# Reading the interface between a minibinder and a Rieske domain

The target is a Rieske domain-containing protein from Alphaproteobacteria.

Target sequence: MEERKEMTWKLIEGADNVLENDMKEFEVDGVGILIARNATGYFAYPALCPHMEAQLAFGTCDGKLITCMQHLWQWDMETGDPVGMAEEPIKTYRTKHENGQVYIWFEEELKYAYMEE

The binder is a helical miniprotein of 69 residues.

Starting design: PSPRQEEFYAMAKEIIRRTNALQERFADDREKMDMLDAIMYDVKVANEKEYDLDKARELIEAVDELEAQ

Modelled complex:
Amino acid sequence: MEERKEMTWKLIEGADNVLENDMKEFEVDGVGILIARNATGYFAYPALCPHMEAQLAFGTCDGKLITCMQHLWQWDMETGDPVGMAEEPIKTYRTKHENGQVYIWFEEELKYAYMEE
Amino acid sequence: PSPRQEEFYAMAKEIIRRTNALQERFADDREKMDMLDAIMYDVKVANEKEYDLDKARELIEAVDELEAQ
């Protein structure tokens, strides 16, 4: 059986236009990806909230915290650690910024326990 | 999304961002931190009450008052 490189850095077209202290939802291979930006760089997360099915892009990013609008759970943008009322961390995809473009290391959707399998 | 939801989210995002900044400013002030926690809770409740715009306006005023201190 011939093995192929199925895990690669995936370009997220347009993610380099995300403003500092802001975030926006994108799609990679049919999977929703949230891209947030602060002064240190770009960060990537699953598009849905760790708590329950809610789109994080409707919430806020202030450069330090990601906040879900549904129940105002918050996370440290750089570490993913829960803040305040949040009881679970937010999962992260690795990112890189090369030649003005933003990439994530993507092999499959990162999922939370409440999502069906 | 409905026009009401859009208007509410615009105010709620402003409240959340300014409250986060105030929490940094008042991190060692227990009374102020309790007030900021109450504001965050009230945003959540206002969202659940079909995007209560009047409450959101009240919360913006509360944030204004805390920022002035």

The site spans target strands and loops, mainly between Phe58 and Gln74, with nonpolar side chains such as Met69 and Leu72 alongside charged Asp62 and Lys64. Every structure here is a computed model of the pair, and every binding outcome is a prediction drawn from such models. Each variant edits the working design, the best binder so far, and is compared with it.

## 1. Arg17Lys/Lys44Arg

Problem: What happens when basic residues on binder helices 1 and 2 trade identities?

Solution: The result is a predicted gain. Arg17 only grazes the target around Thr60, whereas Lys17 packs against that threonine, which binder Ile16 stops touching. Arg44 rests on target His71, as Lys44 does. The slimmer lysine may fit better at 17, but neither edit is tested alone. Both are carried forward.

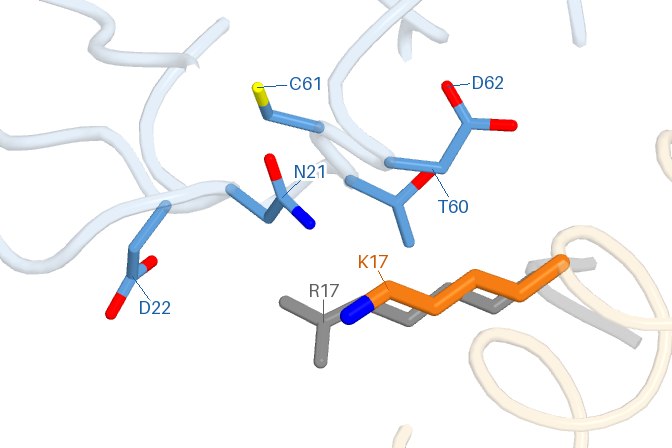
Arg17Lys near target Thr60, Cys61 and Asp62, with the old side chain gray, the new one orange and target residues blue. Only one of the repeated predictions is pictured each time, with dashes for its possible hydrogen bonds; the discussion ignores those that don't recur across predictions.

## 2. Lys13Arg/Asn47Pro

Problem: How does the binder respond to arginine in helix 1 and proline in helix 2?

Solution: A large predicted loss follows, with no dependable pose. In the working design, Lys13 packs on target Thr60 and Met69, and Asn47 hydrogen-bonds to the target backbone at Gln70. Proline lacks that side-chain amide and tends to disrupt helices, making it the likelier cause.

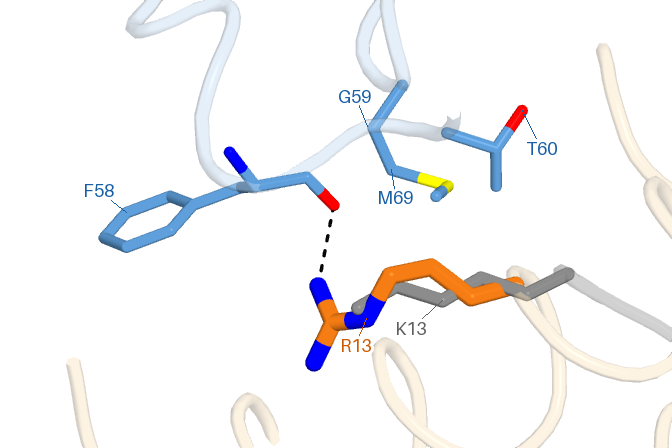
Lys13Arg beside target Phe58, Thr60 and Met69.

## 3. Ile16Gln/Asn20Tyr

Problem: What comes of a polar residue at 16 and an aromatic one a turn further along helix 1?

Solution: The modelled interface deteriorates sharply, leaving the placement uncertain. Binder Ile16 normally lies against target Thr67, Met69 and Leu72, while Asn20 hydrogen-bonds to target Asp62 and Gln74 and touches Leu65. The edits probably mismatch both the greasy patch and its polar neighbor.

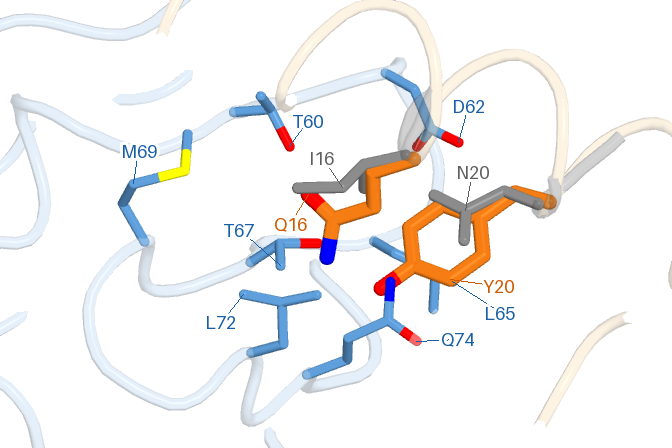
Ile16Gln/Asn20Tyr laid onto the earlier design's pose, with target Asp62, Thr67, Met69, Leu72 and Gln74.

## 4. Asn20Tyr/Arg44Tyr

Problem: How does a tyrosine on each of the first two helices fare?

Solution: The predicted loss is large, and no convincing arrangement emerges. Tyrosine again replaces the compact amide bridging target Asp62 and Gln74, while another replaces the flexible arginine on target His71. Suspicion falls on Tyr20, though its partner edit could contribute.

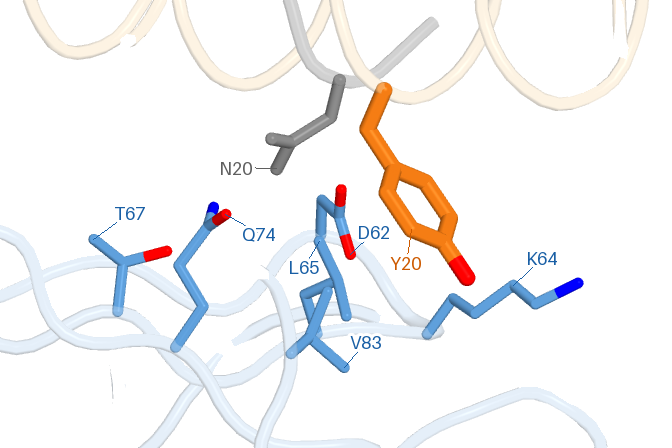
Asn20Tyr among target Asp62, Leu65 and Gln74.

## 5. Tyr9Ala/Met40Ile

Problem: What is the effect of a small residue in helix 1 and a branched one in helix 2?

Solution: The modelled interface deteriorates so badly that the binder cannot be reliably placed. Tyr9 ordinarily covers target Met69, and Met40 meets target Leu72. Alanine removes the ring and isoleucine branches near the backbone, so both nonpolar contacts may suffer.

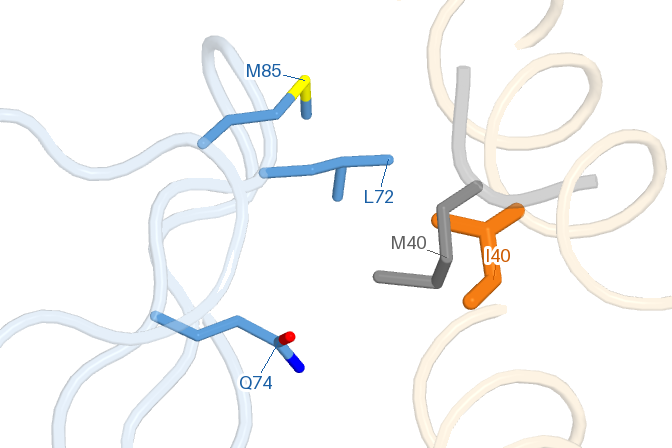
Met40Ile near target Leu72, Gln74 and Met85.

## 6. Asn20Gln/Arg44Val

Problem: What if the amide at 20 grows by one carbon while position 44 shrinks?

Solution: This brings a large predicted loss and no trustworthy pose. Glutamine keeps the chemistry of Asn20 but may overshoot target Asp62 and Gln74. Valine may fall short of target His71, where Arg44 packs. Either could be responsible.

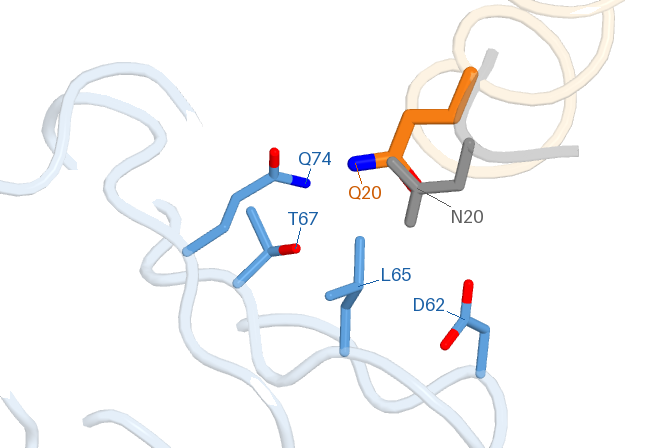
Asn20Gln with target Asp62, Leu65 and Gln74.

## 7. Pro1Met/Arg44Met

Problem: What does methionine do at the binder's first residue and at 44?

Solution: The modelled interface improves. Position 1 has no stable target contact before or after. Met44 keeps the packing on target His71, and binder Asn47 gains a hydrogen bond to the target backbone at Met69. Position 44 seems to need a long, flexible chain more than a charge, although its edit is not isolated. Both methionines join the working design.

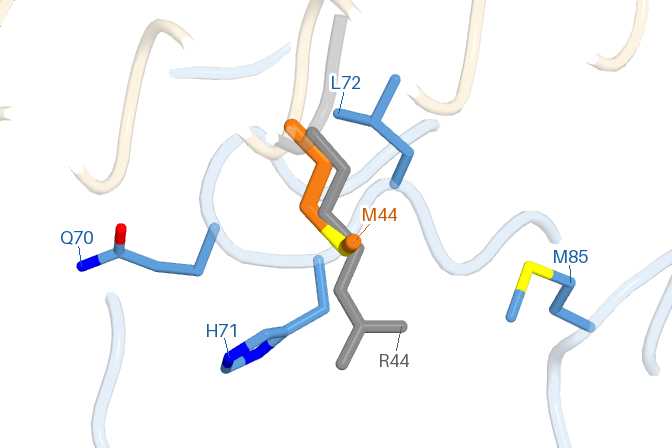
Arg44Met beside target Gln70, His71 and Leu72.

## 8. Tyr9His/Met40Val

Problem: How do a smaller ring at 9 and a shorter chain at 40 compare?

Solution: They give a large predicted loss, with the docking unresolved. Histidine offers target Met69 less nonpolar surface than tyrosine, and valine has less reach than methionine toward target Leu72. As in variant 5, their effects cannot be separated.

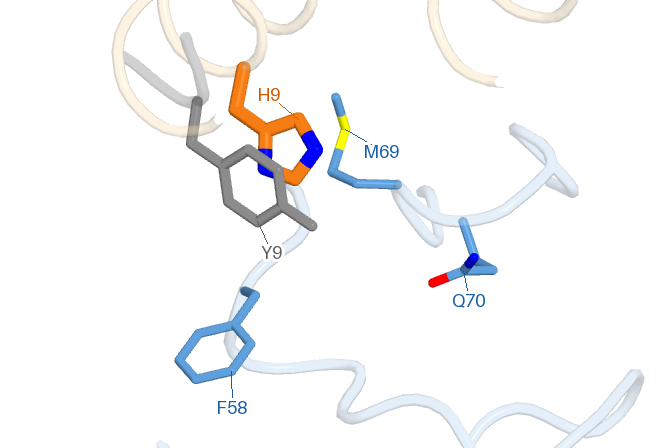
Tyr9His near target Phe58, Met69 and Gln70.

## 9. Glu6Arg/Thr19Val

Problem: What follows from reversing a charge and removing a hydroxyl on helix 1?

Solution: The prediction is essentially unchanged. Neither binder position touches the target consistently, with old or new side chains, which probably explains the tolerance. The edits are not kept.

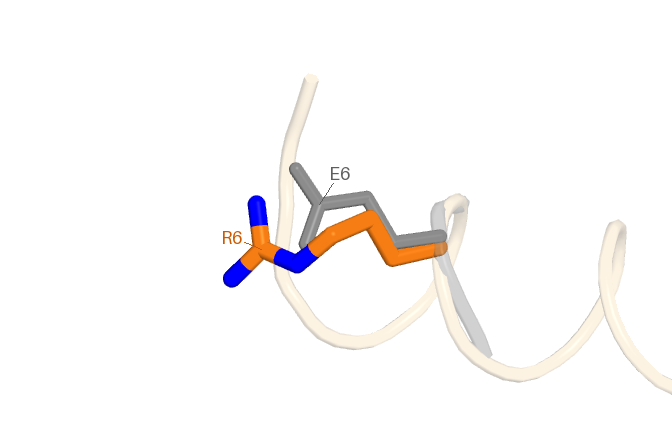
Glu6Arg, with no target residue near enough to draw.

## 10. Met1Arg/Val43Arg

Problem: How does arginine behave at the chain's start and within helix 2?

Solution: The modelled interface deteriorates severely, and no credible pose remains. Met1 has no lasting target contact, but Val43 packs against target Leu72. A long, charged side chain on that nonpolar spot is the more plausible cause.

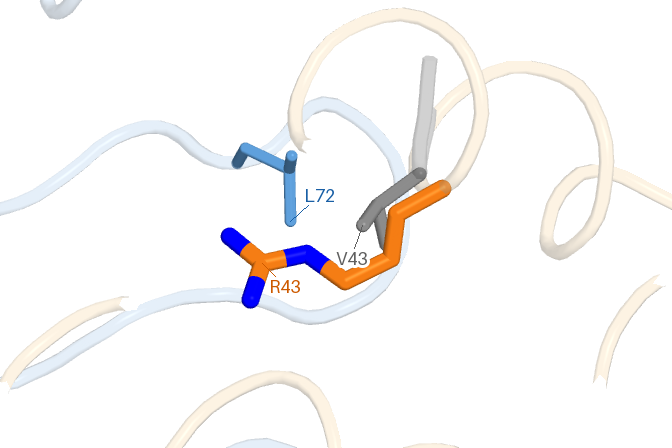
Val43Arg beside target Leu72.

## 11. Tyr9Gln/Lys13Arg

Problem: What happens with glutamine and arginine on successive turns of helix 1?

Solution: The outcome is a predicted loss. Gln9 only brushes target Phe58 and Met69. Arg13 leaves Met69 and hydrogen-bonds to the target backbone from Ala57 to Gly59, while binder Lys17 gains contacts with target Cys61 and Asp62. However, binder Ile16 loses target Leu72, and Asn47 loses its backbone bond. The new polar contacts apparently cannot repay what is lost around Met69 and Leu72.

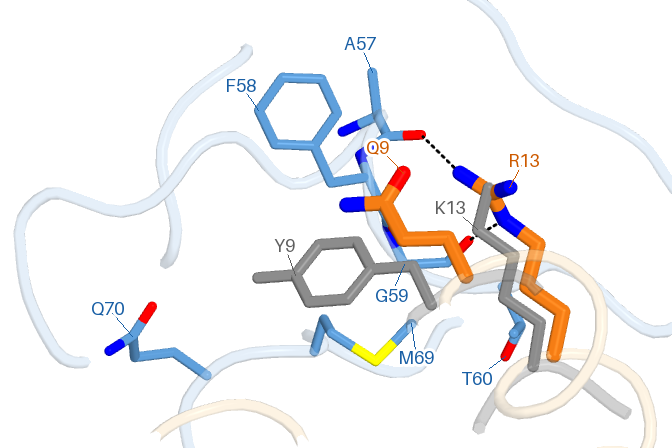
Tyr9Gln/Lys13Arg with target Ala57, Phe58, Gly59 and Met69.

## 12. Tyr9Asn/Glu24Gln

Problem: What do neutral amides at 9 and 24 on helix 1 bring?

Solution: They bring a large predicted loss. Position 9 trades packing on target Met69 for a hydrogen bond to the backbone of target Phe58. Uncharged Gln24 cannot keep the salt bridge to target Lys64. Binder Lys17 and Met44 pick up contacts, but Asn47 loses its bond. Weakening both ends of helix 1 may explain the result.

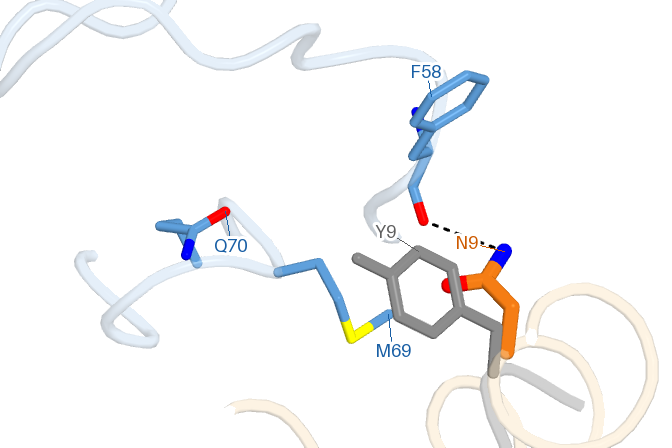
Tyr9Asn near target Phe58, Met69 and Gln70.

## 13. Tyr9Arg/Glu24Asp

Problem: How about a positive charge at 9 and a shorter acid at 24?

Solution: The modelled interface deteriorates, and the binder shifts. Arg9 forms a salt bridge with target Asp22 and bonds to the target backbone at Ala57 and Gly59, but leaves Met69. Asp24 scarcely reaches target Lys64, suggesting that length matters alongside charge. Binder Lys13 also loses target Met69, and Ile16 loses target Leu72.

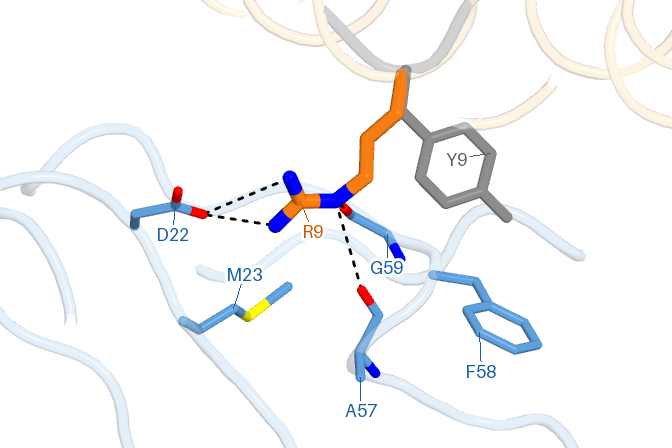
Tyr9Arg with target Asp22, Ala57, Phe58 and Gly59, the old binder laid onto the new pose.

## 14. Asn47Val/Glu48Lys

Problem: What results from valine and a charge reversal side by side in helix 2?

Solution: A large loss is predicted. Val47 packs on target Met69 but cannot make asparagine's hydrogen bond to its backbone. Position 48 only skims target His71 either way, and binder Lys17 gains contacts. The missing bond is a plausible cause, though the charge reversal may matter too.

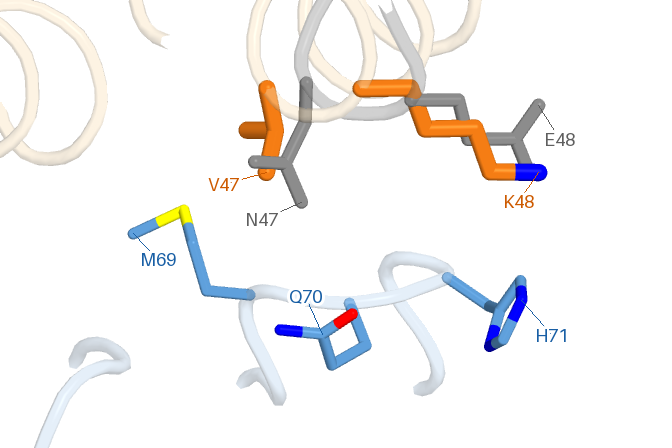
Asn47Val/Glu48Lys beside target Met69, Gln70 and His71.

## 15. Glu61Ala/Ala62Lys

Problem: What does removing an acid and adding a base on binder helix 3 do?

Solution: The prediction holds about level. Neither position engages the target before or after, so the added positive charge seems to matter little here. The working design stays as it is.

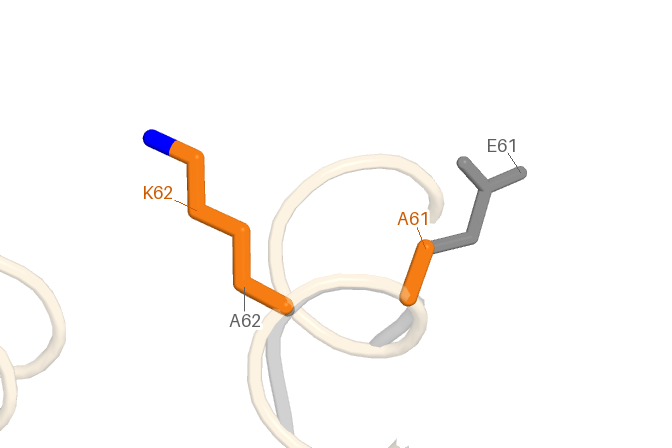
Glu61Ala/Ala62Lys, with no target residue within drawing range.

## 16. Tyr9Phe/Met40Lys

Problem: What if position 9 sheds its hydroxyl and position 40 takes on a charge?

Solution: The modelled interface deteriorates greatly. Phe9 still packs on target Met69 and adds Phe58, but Lys40 hardly touches target Leu72. Binder Val43 also loses Leu72, while Lys13 and Asn47 lose target Met69, despite new contacts from Lys13 and Lys17. With the ring's packing preserved, the charge beside Leu72 looks the likelier problem.

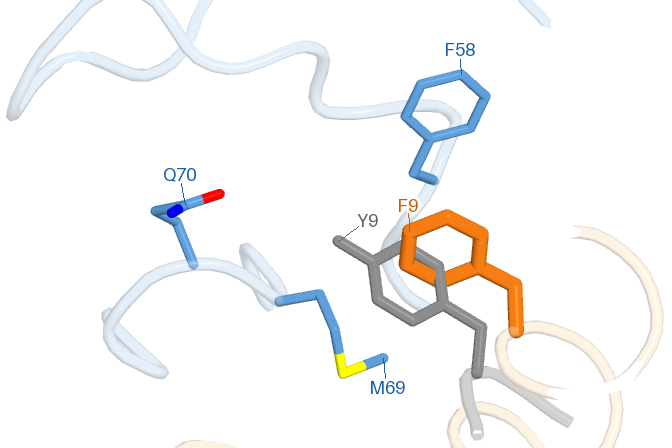
Tyr9Phe with target Phe58, Met69 and Gln70.

## 17. Tyr9Asp/Ile16Ala

Problem: How do two smaller side chains on helix 1 perform?

Solution: The predicted loss is large, with no reliable placement. Tyr9 and Ile16 both cover target Met69 in the working design. Aspartate brings charge to that nonpolar surface, and alanine probably leaves a gap over target Thr67 and Leu72.

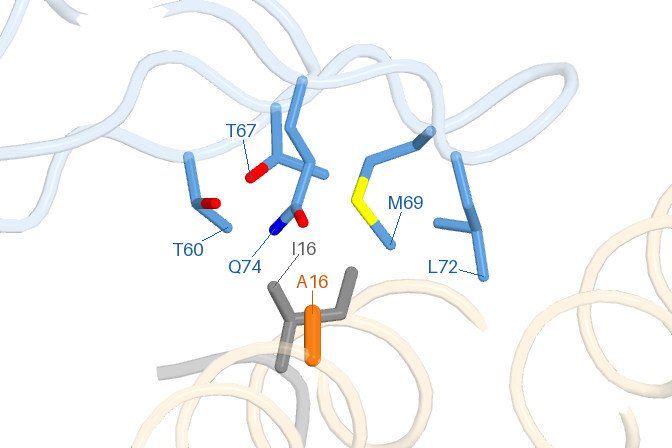
Ile16Ala near target Thr67, Met69 and Leu72.

## 18. Ala12Leu/Ile16Phe

Problem: What does extra nonpolar bulk in the middle of helix 1 do?

Solution: The modelled interface deteriorates drastically, and the pose becomes uncertain. Binder Ala12 and Ile16 already pack on target Met69, so larger side chains may crowd it. Together with variants 3 and 17, this suggests that shape matters as well as greasiness.

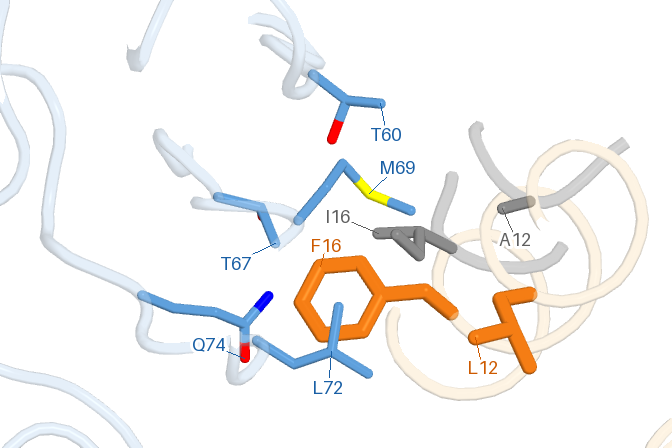
Ala12Leu/Ile16Phe with target Thr67, Met69 and Leu72.

## What this target wants

The best design is variant 7, which differs from the start by Pro1Met/Arg17Lys/Lys44Met. It shows a large predicted gain over the starting design, and its interface is modelled with confidence.

Final design: MSPRQEEFYAMAKEIIKRTNALQERFADDREKMDMLDAIMYDVMVANEKEYDLDKARELIEAVDELEAQ

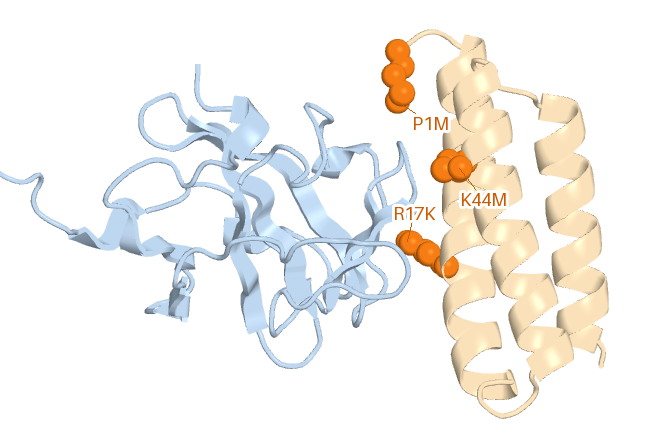
The whole final complex, with the target pale blue, the binder pale orange and side chains that differ from the start as orange spheres.

The predictions favor close packing around target Met69 and Leu72. On the binder, that means an aromatic ring at 9, small Ala12, branched Ile16, flexible Met40 and compact Val43. Lys13 and Lys17 lie against target Thr60, and long, uncharged Met44 suits target His71.

They also favor polar groups of well-matched length: binder Asn20 for target Asp62 and Gln74, Glu24 for target Lys64, and Asn47 for the target backbone at Met69.

Since every edit comes paired, these preferences are inferences. The models discourage charge at binder positions 40 and 43, added bulk at 12, 16 and 20, proline within helix 2, and giving up nonpolar packing for extra hydrogen bonds at the edge of the site.